# Side-chain requirements for an antibody Fv against a PqqD family protein

The site on this HPr-rel-A system PqqD family protein from Burkholderiales poses a mixed chemical problem. Helical leucines and an isoleucine lie beside a glutamate-bearing loop, while arginine and histidines occupy another part of the surface. A binder has to cover nonpolar side chains without leaving nearby charges and backbone groups stripped of water and unpaired.

Target sequence: MQYAFNSSRFALRGWIGHGGVVYDDADSALYEVSESAFQLLSLLKDRVNHSPDQSGQTTAQTAAHLAGLLIGETPEDTDIALVSSVLDDLRTMGVVTCRSA

Starting Fv: VH: QVQLVQSGAEVKKPGSSVKVSCKASGGNTGIGGFSWVRQAPGQGLEYLGYIAEILDLLRYNQKFKGRVTITADKSTSTAYMELSSLRSEDTAVYYCARGEIDPDYYDSYAYWGQGTMVTVSS VL: DVVMTQSPLSLPVTLGQPASISCRSSQSLLDSDGNNALYWFQQRPGQSPRRLIYKASNRDSGVPDRFSGSGSGTDFTLKISRVEAEDVGVYYCMQTIQSPYTFGQGTKLEIK

Here is the predicted structure of the unmutated complex.
Amino acid sequence: MQYAFNSSRFALRGWIGHGGVVYDDADSALYEVSESAFQLLSLLKDRVNHSPDQSGQTTAQTAAHLAGLLIGETPEDTDIALVSSVLDDLRTMGVVTCRSA
Amino acid sequence: QVQLVQSGAEVKKPGSSVKVSCKASGGNTGIGGFSWVRQAPGQGLEYLGYIAEILDLLRYNQKFKGRVTITADKSTSTAYMELSSLRSEDTAVYYCARGEIDPDYYDSYAYWGQGTMVTVSS
Amino acid sequence: DVVMTQSPLSLPVTLGQPASISCRSSQSLLDSDGNNALYWFQQRPGQSPRRLIYKASNRDSGVPDRFSGSGSGTDFTLKISRVEAEDVGVYYCMQTIQSPYTFGQGTKLEIK
């Protein structure tokens, strides 16, 4: 399962350590997100801006890779499961999209 | 550049506890975490544990069997390592360390504190 | 625990000559991203450890290019192409594939 930030509809605002909000362009609404969710969205958003593929699409990332980036160490299965849970909540909101590997 | 500044040297009696602090400044300190490592005089390096700033993740070296407690204060970018029931063999320099944070990858132990000498003597 | 074995433990070297330090792990250090979770540190007398090489072969910024890391899986090598006086110290390898993270015993490099 690979995840990407839905930048066509949502904008991320906030700063590290203070949390953030997701702005929904379709509904003109703001949603407060946890620090974990904000950091994950920041990582996914930075990959769109930093290393897009040649087609202009975002580079989707696995929960395992994102967990490693968040914690700064090789992730264990419980770390990956926790990150997957946060990403699935964001997917339910439509803020992230996913595809099977 | 990230800088890690640790608390000063301590002299302790056996059976007591010590708490060492490590304050991070500079760079991006909102993700990743703090590692703790010690070095007894004339000896090699020994991992104590790790705390991530996110996900409430804690890792401990089981060798210490619950004598080590690692905490962090995210508002001050400071981590703490407490070692209880001190023994003479706990005499060592205690280091904190952090990895480099990059949007595309993570790594470990890029930045080290100056070390905190803890001496346990009768 | 993953056991890290360095050799040699004592390395007297003539100034200007090459040096080579071996590090062997009791299990593979390859992670799911294809990186080797293996690091090299230099500790000069009286100083904190300094990272030289991350993920087996990547030299840190500010580390002279006479230092290089190689290897994969269980066998790793740190090479110094031409030893200088400032290279005196103890060199450690370390694995981060599995907690608790473990270091090699250290290799003390001295000028003959």
């Amino acid at each position: 399962m690979q995840y990407a930030f839905n930048s066509s509809r949502f904008a991320l605002r906030g700063w590290i350590g203070h949390g953030g909000v997701v702005y929904d362009d379709a509904d003109s609404a703001l949603y407060e997100v946890s620090e974990s969710a904000f950091q994950l969205l920041s990582l996914l958003k930075d990959r769109v801006n930093h290393s897009p593929d040649q087609s202009g699409q975002t580079t989707a990332q696995t929960a395992a890779h994102l967990a490693g980036l968040l914690i700064g160490e090789t992730p264990e299965d419980t770390d990956i499961a926790l990150v997957s849970s946060v990403l699935d909540d964001l997917r339910t909101m439509g803020v992230v999209t996913c595809r099977s590997a | 550049q990230v800088q890690l500044v640790q608390s000063g040297a301590e002299v302790k009696k056996p059976g007591s506890s010590v708490k060492v602090s490590c304050k991070a400044s500079g760079g991006n300190t909102g993700i990743g975490g703090f590692s703790w490592v010690r070095q007894a005089p004339g000896q090699g390096l020994e991992y104590l544990g790790y705390i991530a700033e996110i996900l409430d993740l804690l890792r401990y070296n089981q060798k210490f069997k619950g004598r080590v407690t690692i905490t962090a204060d995210k508002s001050t970018s400071t981590a703490y390592m407490e070692l209880s029931s001190l023994r003479s063999e706990d005499t060592a320099v205690y280091y904190c360390a952090r990895g480099e944070i990059d949007p595309d990858y993570y790594d470990s132990y890029a930045y080290w504190g100056q070390g905190t000498m803890v001496t346990v003597s009768s | 625990d993953v056991v890290m074995t360095q050799s040699p433990l004592s390395l007297p070297v003539t100034l200007g000559q090459p040096a080579s330090i071996s590090c062997r792990s009791s299990q593979s250090l390859l992670d799911s991203d294809g990186n080797n979770a293996l690091y090299w540190f230099q500790q000069r007398p009286g100083q904190s450890p300094r990272r030289l090489i991350y993920k087996a072969s990547n030299r840190d910024s500010g580390v002279p290019d006479r230092f290089s890391g190689s290897g994969s899986g269980t066998d790793f090598t740190l090479k110094i192409s031409r030893v200088e006086a400032e290279d005196v110290g103890v060199y450690y390898c370390m694995q981060t594939i599995q907690s608790p993270y473990t270091f090699g015993q250290g290799t003390k490099l001295e000028i003959k």

All structures and outcomes here are computed, and the binding verdicts describe the quality of a modelled interface, untested by experiment. Binder residues carry a VH or VL prefix, and numbering runs sequentially along each chain instead of following an antibody scheme. Each variant is made from, and compared with, the best design so far, called the incumbent.

## 1. VH Gly32Lys, Asp104Glu and Tyr106Arg

With VH Gly32Lys, Asp104Glu and Tyr106Arg, the modelled interface deteriorates sharply, and the starting design stays. Beforehand, VH Gly32 in CDR-H1 bonds backbone to backbone with target Leu70. In CDR-H3, VH Asp104 forms a salt bridge with target Arg47, and VH Tyr106 lies across target Gly68, Leu69 and the following loop. The variant has no reliable pose, and no single mutation can be blamed.

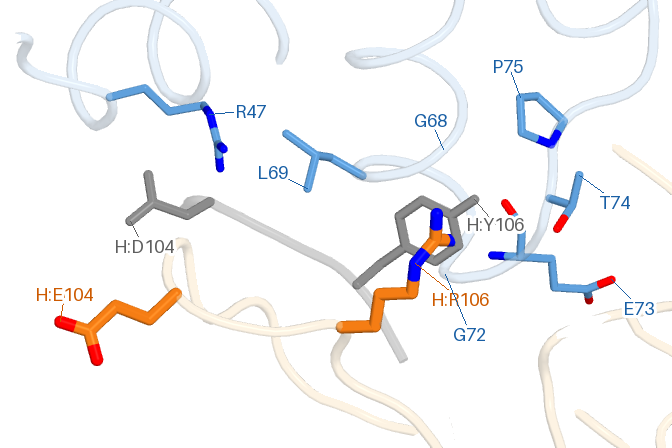
VH Tyr106Arg and Asp104Glu, with old side chains in gray, new ones in orange, and target residues including Arg47, Leu69 and Glu73 in blue. The close-ups each come from a single predicted structure, whose polar contacts are dashed; a bond that most other predictions lack is treated as absent in the text.

## 2. VH Arg59Phe

VH Arg59Phe, in CDR-H2, comes out far behind in the prediction and is dropped. The arginine forms salt bridges with target Glu73, Glu76 and Asp79 and a hydrogen bond to the backbone of target Thr74. The model cannot place the variant with confidence, probably because a phenyl ring offers this acidic cluster neither charge nor a hydrogen-bond donor.

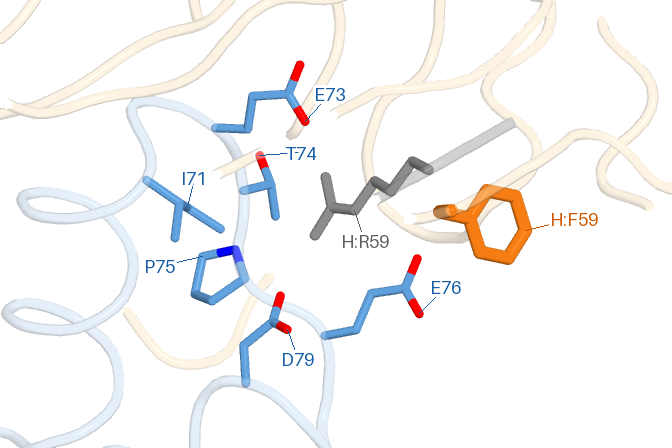
VH Arg59Phe beside target Glu73, Thr74, Glu76 and Asp79.

## 3. VH Asp102Thr

VH Asp102Thr raises predicted affinity, and this variant becomes the incumbent. Either side chain at this CDR-H3 position only grazes target Leu69. Elsewhere, VH Tyr50 gains packing against target Ile71, and VH Tyr106 trades target Thr74 for His65. Hydrogen bonds from VH Gly30 to target Gln39 and from VH Asp104 to target His50 disappear. Removing a charge near a nonpolar residue may help, but the contacts give no clear explanation.

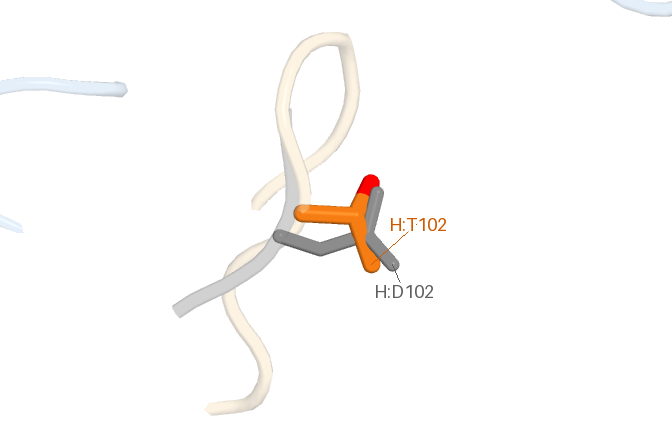
VH Asp102Thr, with no target residue near enough to be drawn.

## 4. VH Tyr106Ile

The VH Tyr106Ile variant is expected to be a much weaker binder and is set aside. The tyrosine covers target His65, Gly68, Leu69 and Glu73, whereas isoleucine yields no dependable binding geometry. A short, branched side chain presumably cannot replace a broad ring spanning the helix end and adjoining loop.

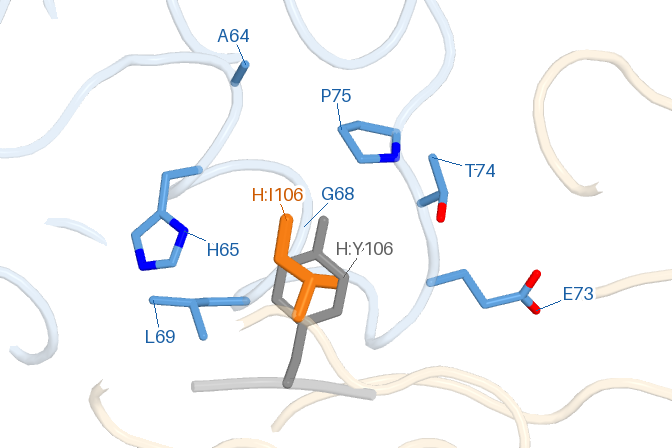
VH Tyr106Ile among target His65, Gly68, Leu69 and Glu73.

## 5. VH Gly32Gln, Arg59Leu and Pro103Val

Combining VH Gly32Gln, Arg59Leu and Pro103Val makes binding far less likely, by the model, and none is kept. These positions previously supply the backbone bond to target Leu70, the salt bridges to the acidic cluster, and packing against target Asp46 and His50, respectively. The new pose is uncertain. Given variant 2, losing the arginine could suffice, although the effects are not separated.

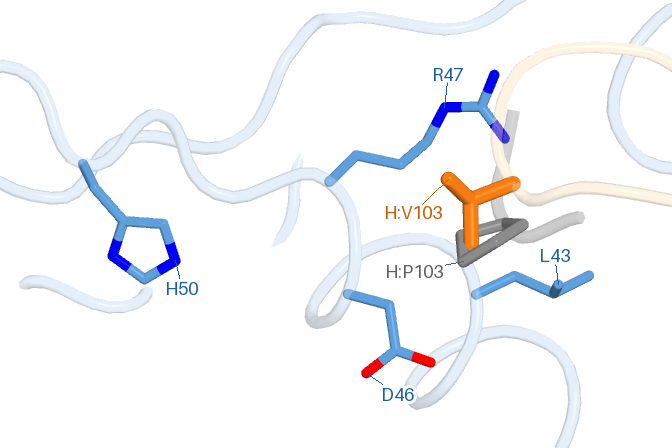
VH Pro103Val near target Leu43, Asp46, Arg47 and His50.

## 6. VH Arg59Lys

After VH Arg59Lys, predicted affinity is lower, so arginine stays. Lysine keeps the salt bridges to target Glu76 and Asp79 but loses the links to target Glu73 and the Thr74 backbone. VH Leu55 and VH Leu57 also lose their packing against target Leu70 and Ile71, respectively. Positive charge seems to do only part of the job, with arginine's wider guanidinium group reaching more partners.

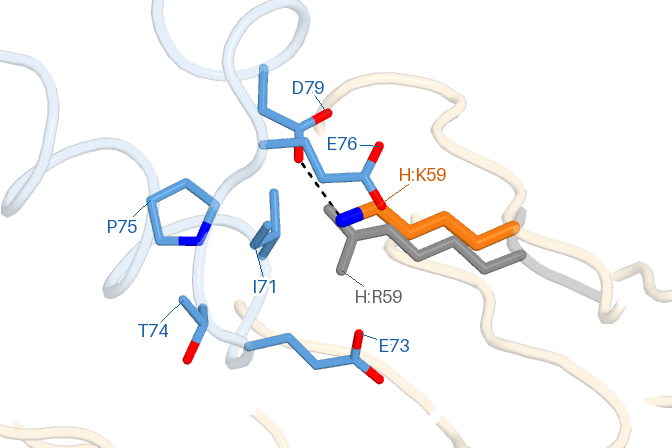
VH Arg59Lys with target Glu73, Thr74, Glu76 and Asp79.

## 7. VH Tyr50Asn

VH Tyr50Asn, in CDR-H2, falls far behind the incumbent in the prediction and is discarded. The tyrosine hydrogen-bonds to the backbone of target Ile71 and rests against target Glu73. No trustworthy pose emerges with asparagine, which can donate a hydrogen bond but probably lacks the reach and flat surface of a ring.

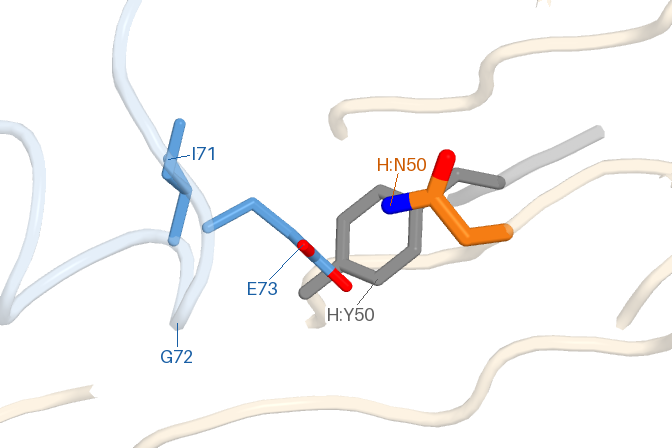
VH Tyr50Asn next to target Ile71, Gly72 and Glu73.

## 8. VH Leu57Thr

With VH Leu57Thr the modelled interface improves, and the mutation is carried forward. Threonine preserves this CDR-H2 position's packing against target Ile71 and adds a hydrogen bond to target Asp79. VH Ile54 and VH Leu55 now meet target Ile71 too, and the latter reaches target Val83, though VH Asp104 loses packing against target Arg47. A methyl paired with a hydroxyl plausibly suits this boundary between nonpolar and acidic surface.

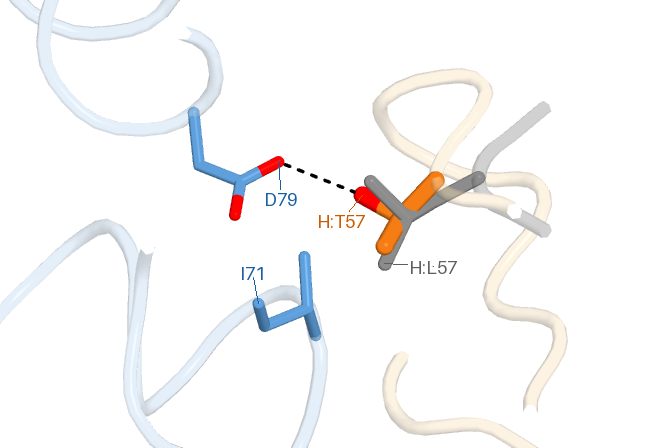
VH Leu57Thr beside target Ile71 and Asp79.

## 9. VL Ile97Val

VL Ile97Val leaves predicted affinity about the same, and the incumbent stands. Both residues merely brush target Thr74 from CDR-L3, so the extra carbon of isoleucine appears to contribute little.

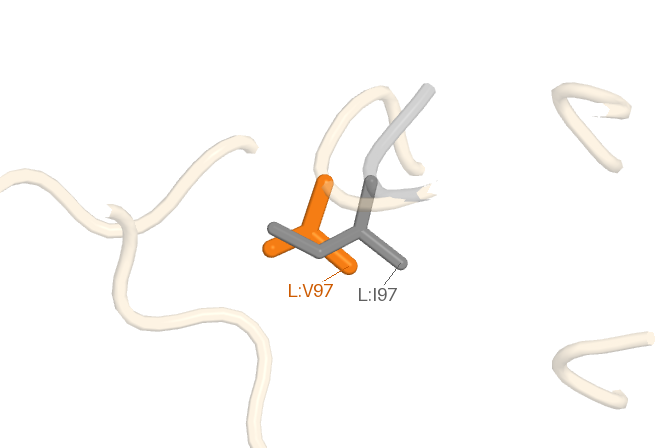
VL Ile97Val, with no target residue within drawing distance.

## 10. VH Gly33Ile, Leu55Asn and Pro103Val

The variant carrying VH Gly33Ile, Leu55Asn and Pro103Val is expected to bind far more weakly and is rejected. In the incumbent, VH Gly33 lightly contacts target Ile71, VH Leu55 nestles among target Leu70, Ile71, Asp79 and Val83, and VH Pro103 meets target Asp46. The variant cannot be placed reliably. Crowding at the glycine, an amide in a largely nonpolar patch and a loosened CDR-H3 are all possible causes.

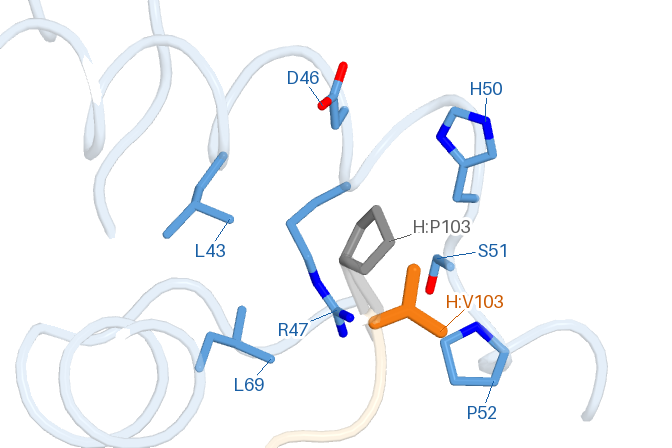
VH Pro103Val with target residues including Leu43, Asp46, Arg47 and His50.

## 11. VH Thr29Ile, VH Gly30Ser and VL Ser99Thr

VH Thr29Ile, VH Gly30Ser and VL Ser99Thr together finish level with the incumbent in the prediction and are not adopted. VH position 29 makes no persistent contact with either side chain. VH Ser30 adds faint contacts with target Gly17 and Glu35 to those with Ile16 and Gln39, and VL position 99 still skims target Glu76. All appear peripheral.

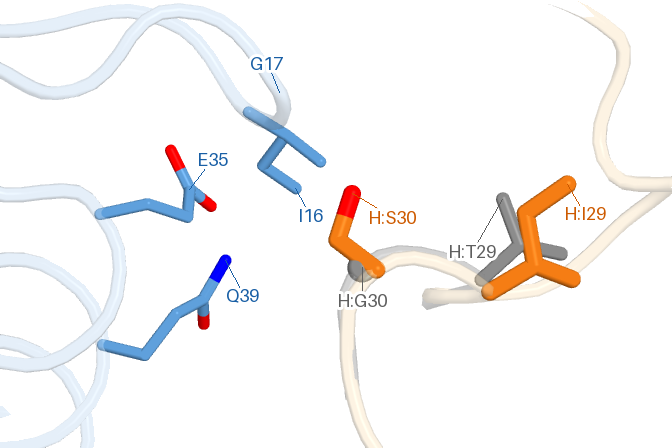
VH Gly30Ser and Thr29Ile near target Ile16, Gly17, Glu35 and Gln39.

## 12. VH Gly30Ser, VH Asp107Thr and VL Ala37Leu

VH Gly30Ser, VH Asp107Thr and VL Ala37Leu give a variant expected to be a stronger binder, and it becomes the incumbent. Their own contacts are light: VH Ser30 behaves as in variant 11, VH position 107 still grazes target Gly72, and VL Leu37 newly brushes target Thr74. VH Leu55 gains packing against target Leu82, as does VL Thr96 against target Glu73. Hydrogen bonds from VL Asp33 to target His65 and from VL Tyr101 to target Glu73 are lost. Less negative charge near the acidic loop may help, as may added bulk in CDR-L1, but no mutation is isolated.

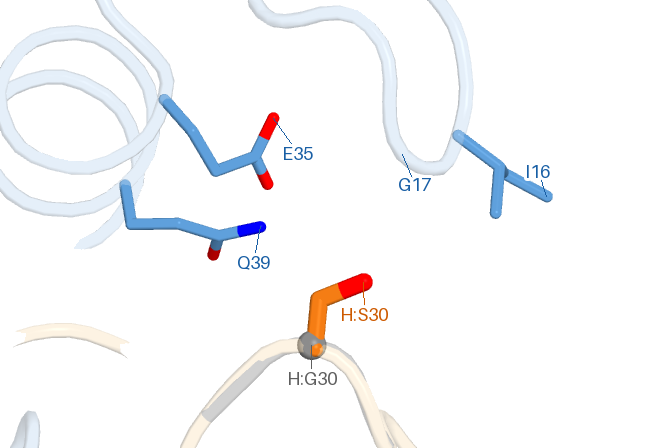
VH Gly30Ser beside target Ile16, Gly17, Glu35 and Gln39.

## 13. VH Ala52Lys, Thr102Glu and Asp104Tyr

With VH Ala52Lys, Thr102Glu and Asp104Tyr, predicted affinity is much lower, and the incumbent holds. VH Lys52 adds a salt bridge to target Asp79, VH Tyr104 engages target Arg47 and His50, and VH Glu102 remains marginal to target Leu69. However, target Ile71 loses its backbone bond with VH Gly33 and its packing with VH Ile54, and target Gln39 swaps VH Asn28 for VH Ser30 as its partner. Lysine may crowd the surface around target Ile71, or the restored acid at VH position 102 may be costly. Added contacts evidently do not guarantee a better prediction.

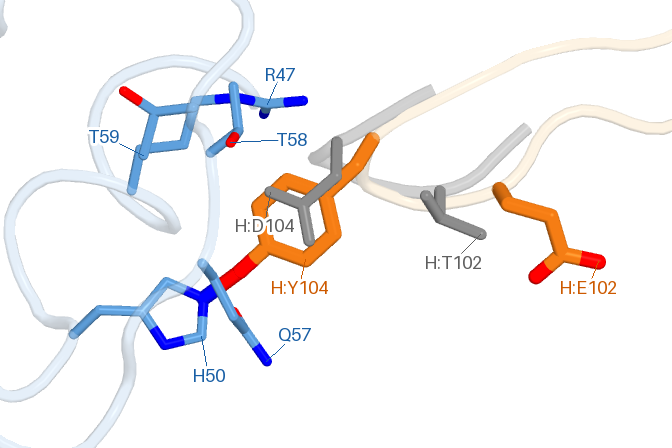
VH Asp104Tyr and Thr102Glu with target Arg47, His50, Gln57, Thr58 and Thr59.

## 14. VH Tyr109Trp

VH Tyr109Trp is about as likely to bind as the incumbent, by the model, and is not retained. Tryptophan turns a glancing CDR-H3 contact with target Glu73 into a hydrogen bond. That carboxylate already has a partner in VH Ser108, which may explain why another adds little.

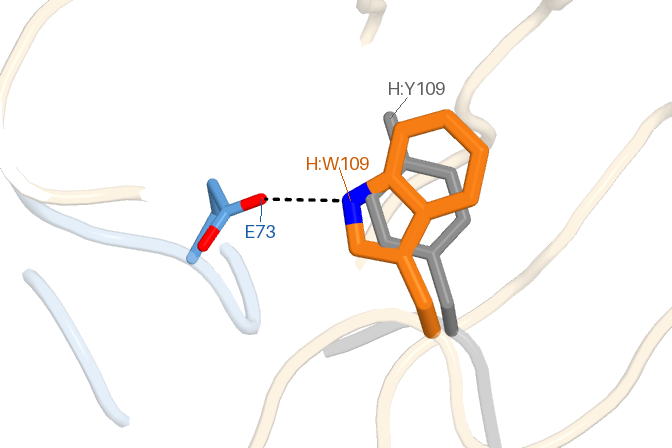
VH Tyr109Trp next to target Glu73.

## 15. VL Tyr101Lys

VL Tyr101Lys makes no appreciable difference to predicted affinity, so tyrosine remains. Lysine keeps this CDR-L3 position against target Glu73 and forms a salt bridge with it, as VH Arg59 now does. The same glutamate loses its hydrogen bond with VH Ser108 and its packing with VL Thr96, suggesting an even trade.

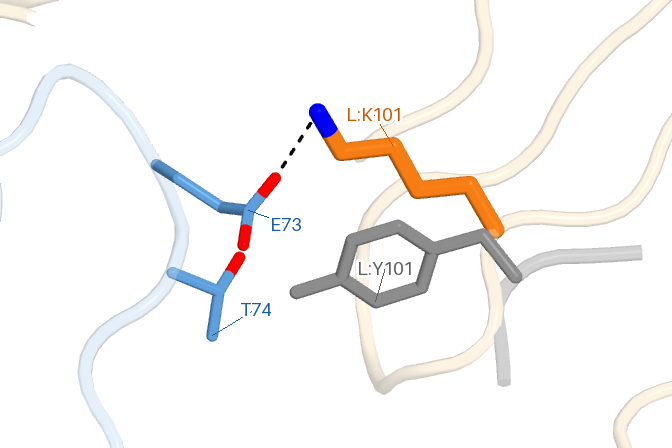
VL Tyr101Lys beside target Glu73 and Thr74.

## 16. VH Gly32Asp

Under VH Gly32Asp the modelled interface deteriorates, and glycine is kept. The backbone bond to target Leu70 vanishes, and aspartate finds no lasting contact. Its neighbours also disengage: VH Asn28 from target Gln39, and VH Ile31 from target Gln39 and Leu70. New hydrogen bonds from VL Tyr101 to target Glu73 and Thr74 do not compensate. Glycine probably permits a close backbone approach that a side chain obstructs, consistent with variants 1 and 5.

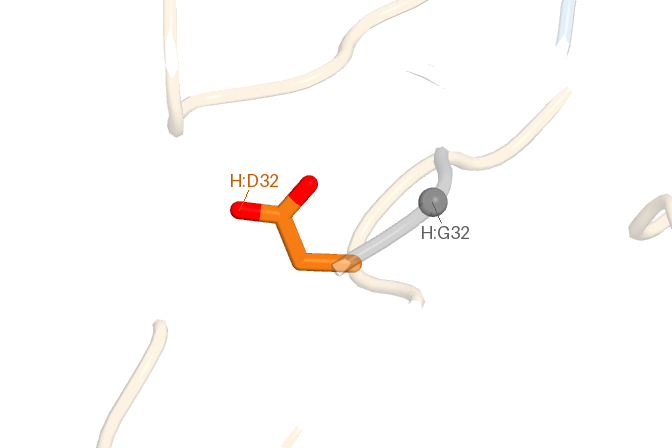
VH Gly32Asp, with the old binder laid onto the new pose and no target residue close enough to be drawn.

## 17. VH Tyr50His, VH Asp104Ile and VL Ser99Gly

For VH Tyr50His, VH Asp104Ile and VL Ser99Gly, the prediction is essentially a tie, leaving the incumbent in place. Histidine reproduces tyrosine's contacts with target Ile71 and Glu73. Isoleucine keeps the backbone bond to target His65 and leans on target Arg47 and His50, while VL Gly99 gives up a faint contact with target Glu76. Gains elsewhere, including a bond from VH Tyr47 to target Glu73, seem to offset losses such as the VH Gly33 backbone bond to target Ile71.

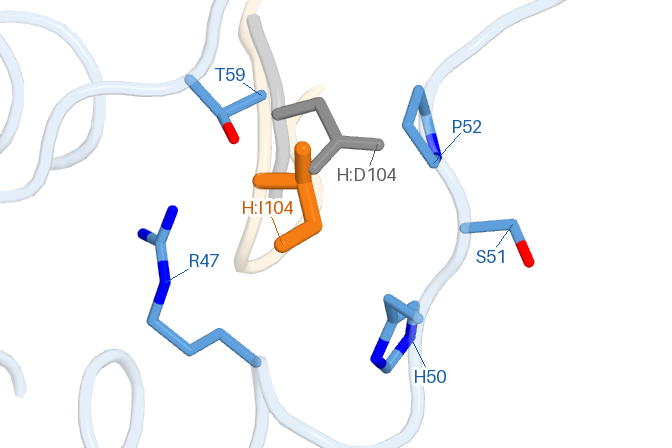
VH Asp104Ile near target Arg47, His50, Ser51, Pro52 and Thr59.

## 18. VL Leu37Tyr

VL Leu37Tyr leaves expected binding strength roughly unchanged and is not taken up. Tyrosine, like leucine, only skims target Thr74. VH Pro103 gains packing against target Arg47, and VH Tyr106 against target Thr74, without evident benefit. This edge position appears to have room for either side chain.

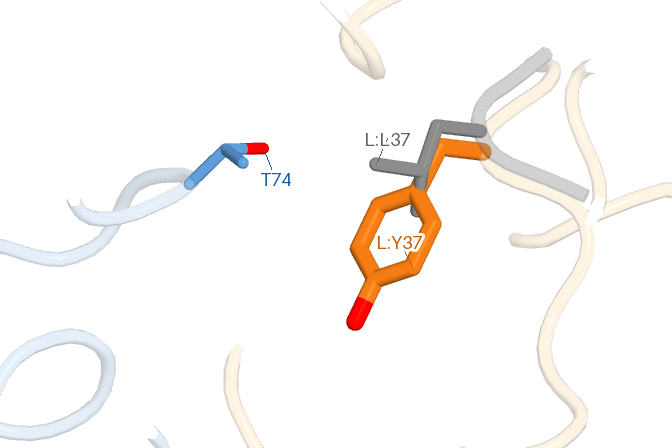
VL Leu37Tyr next to target Thr74.

## The best design

Variant 12 is the best overall, carrying VH Gly30Ser, Leu57Thr, Asp102Thr and Asp107Thr together with VL Ala37Leu. It comes out far ahead of the start in the prediction, and its interface is modelled with confidence.

Final Fv: VH: QVQLVQSGAEVKKPGSSVKVSCKASGGNTSIGGFSWVRQAPGQGLEYLGYIAEILDTLRYNQKFKGRVTITADKSTSTAYMELSSLRSEDTAVYYCARGEITPDYYTSYAYWGQGTMVTVSS VL: DVVMTQSPLSLPVTLGQPASISCRSSQSLLDSDGNNLLYWFQQRPGQSPRRLIYKASNRDSGVPDRFSGSGSGTDFTLKISRVEAEDVGVYYCMQTIQSPYTFGQGTKLEIK

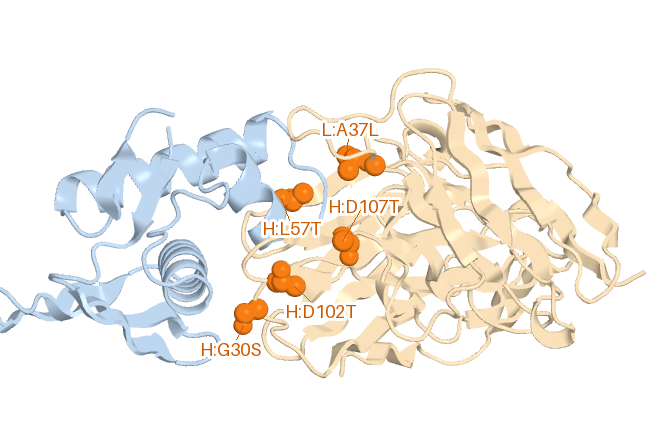
The whole final complex, with the target in pale blue, the binder in pale orange and side chains that differ from the start as orange spheres.

## What this target wants from a binder

The predictions favor a close fit around target Leu70 and Ile71. VH Gly32 and Gly33 bond to their backbone, while VH Ile31, Ala52, Ile54 and Leu55 provide nonpolar cover. Among these, only VH Gly32 is tested alone. Where that patch meets target Asp79, threonine is preferred to leucine at VH position 57.

At the acidic cluster, the predictions favor arginine at VH position 59, with lysine an inferior substitute. VH position 106 appears to need a broad ring such as tyrosine. VH position 50 suits a ring that donates a hydrogen bond: tyrosine or, in the combination tried, histidine. Threonine is preferred to aspartate at VH position 102, and possibly at 107.

Changes to avoid are a side chain at VH position 32, a nonpolar replacement for VH Arg59, and short, ringless residues at VH positions 50 and 106. Combined mutations also caution, less firmly, against bulk at VH positions 33 and 52, polarity at VH position 55 and replacing VH Pro103. VH positions 29, 104 and 109 and VL positions 97, 99 and 101 accept some substitution, but further polar bonds to target Glu73 bring no predicted gain.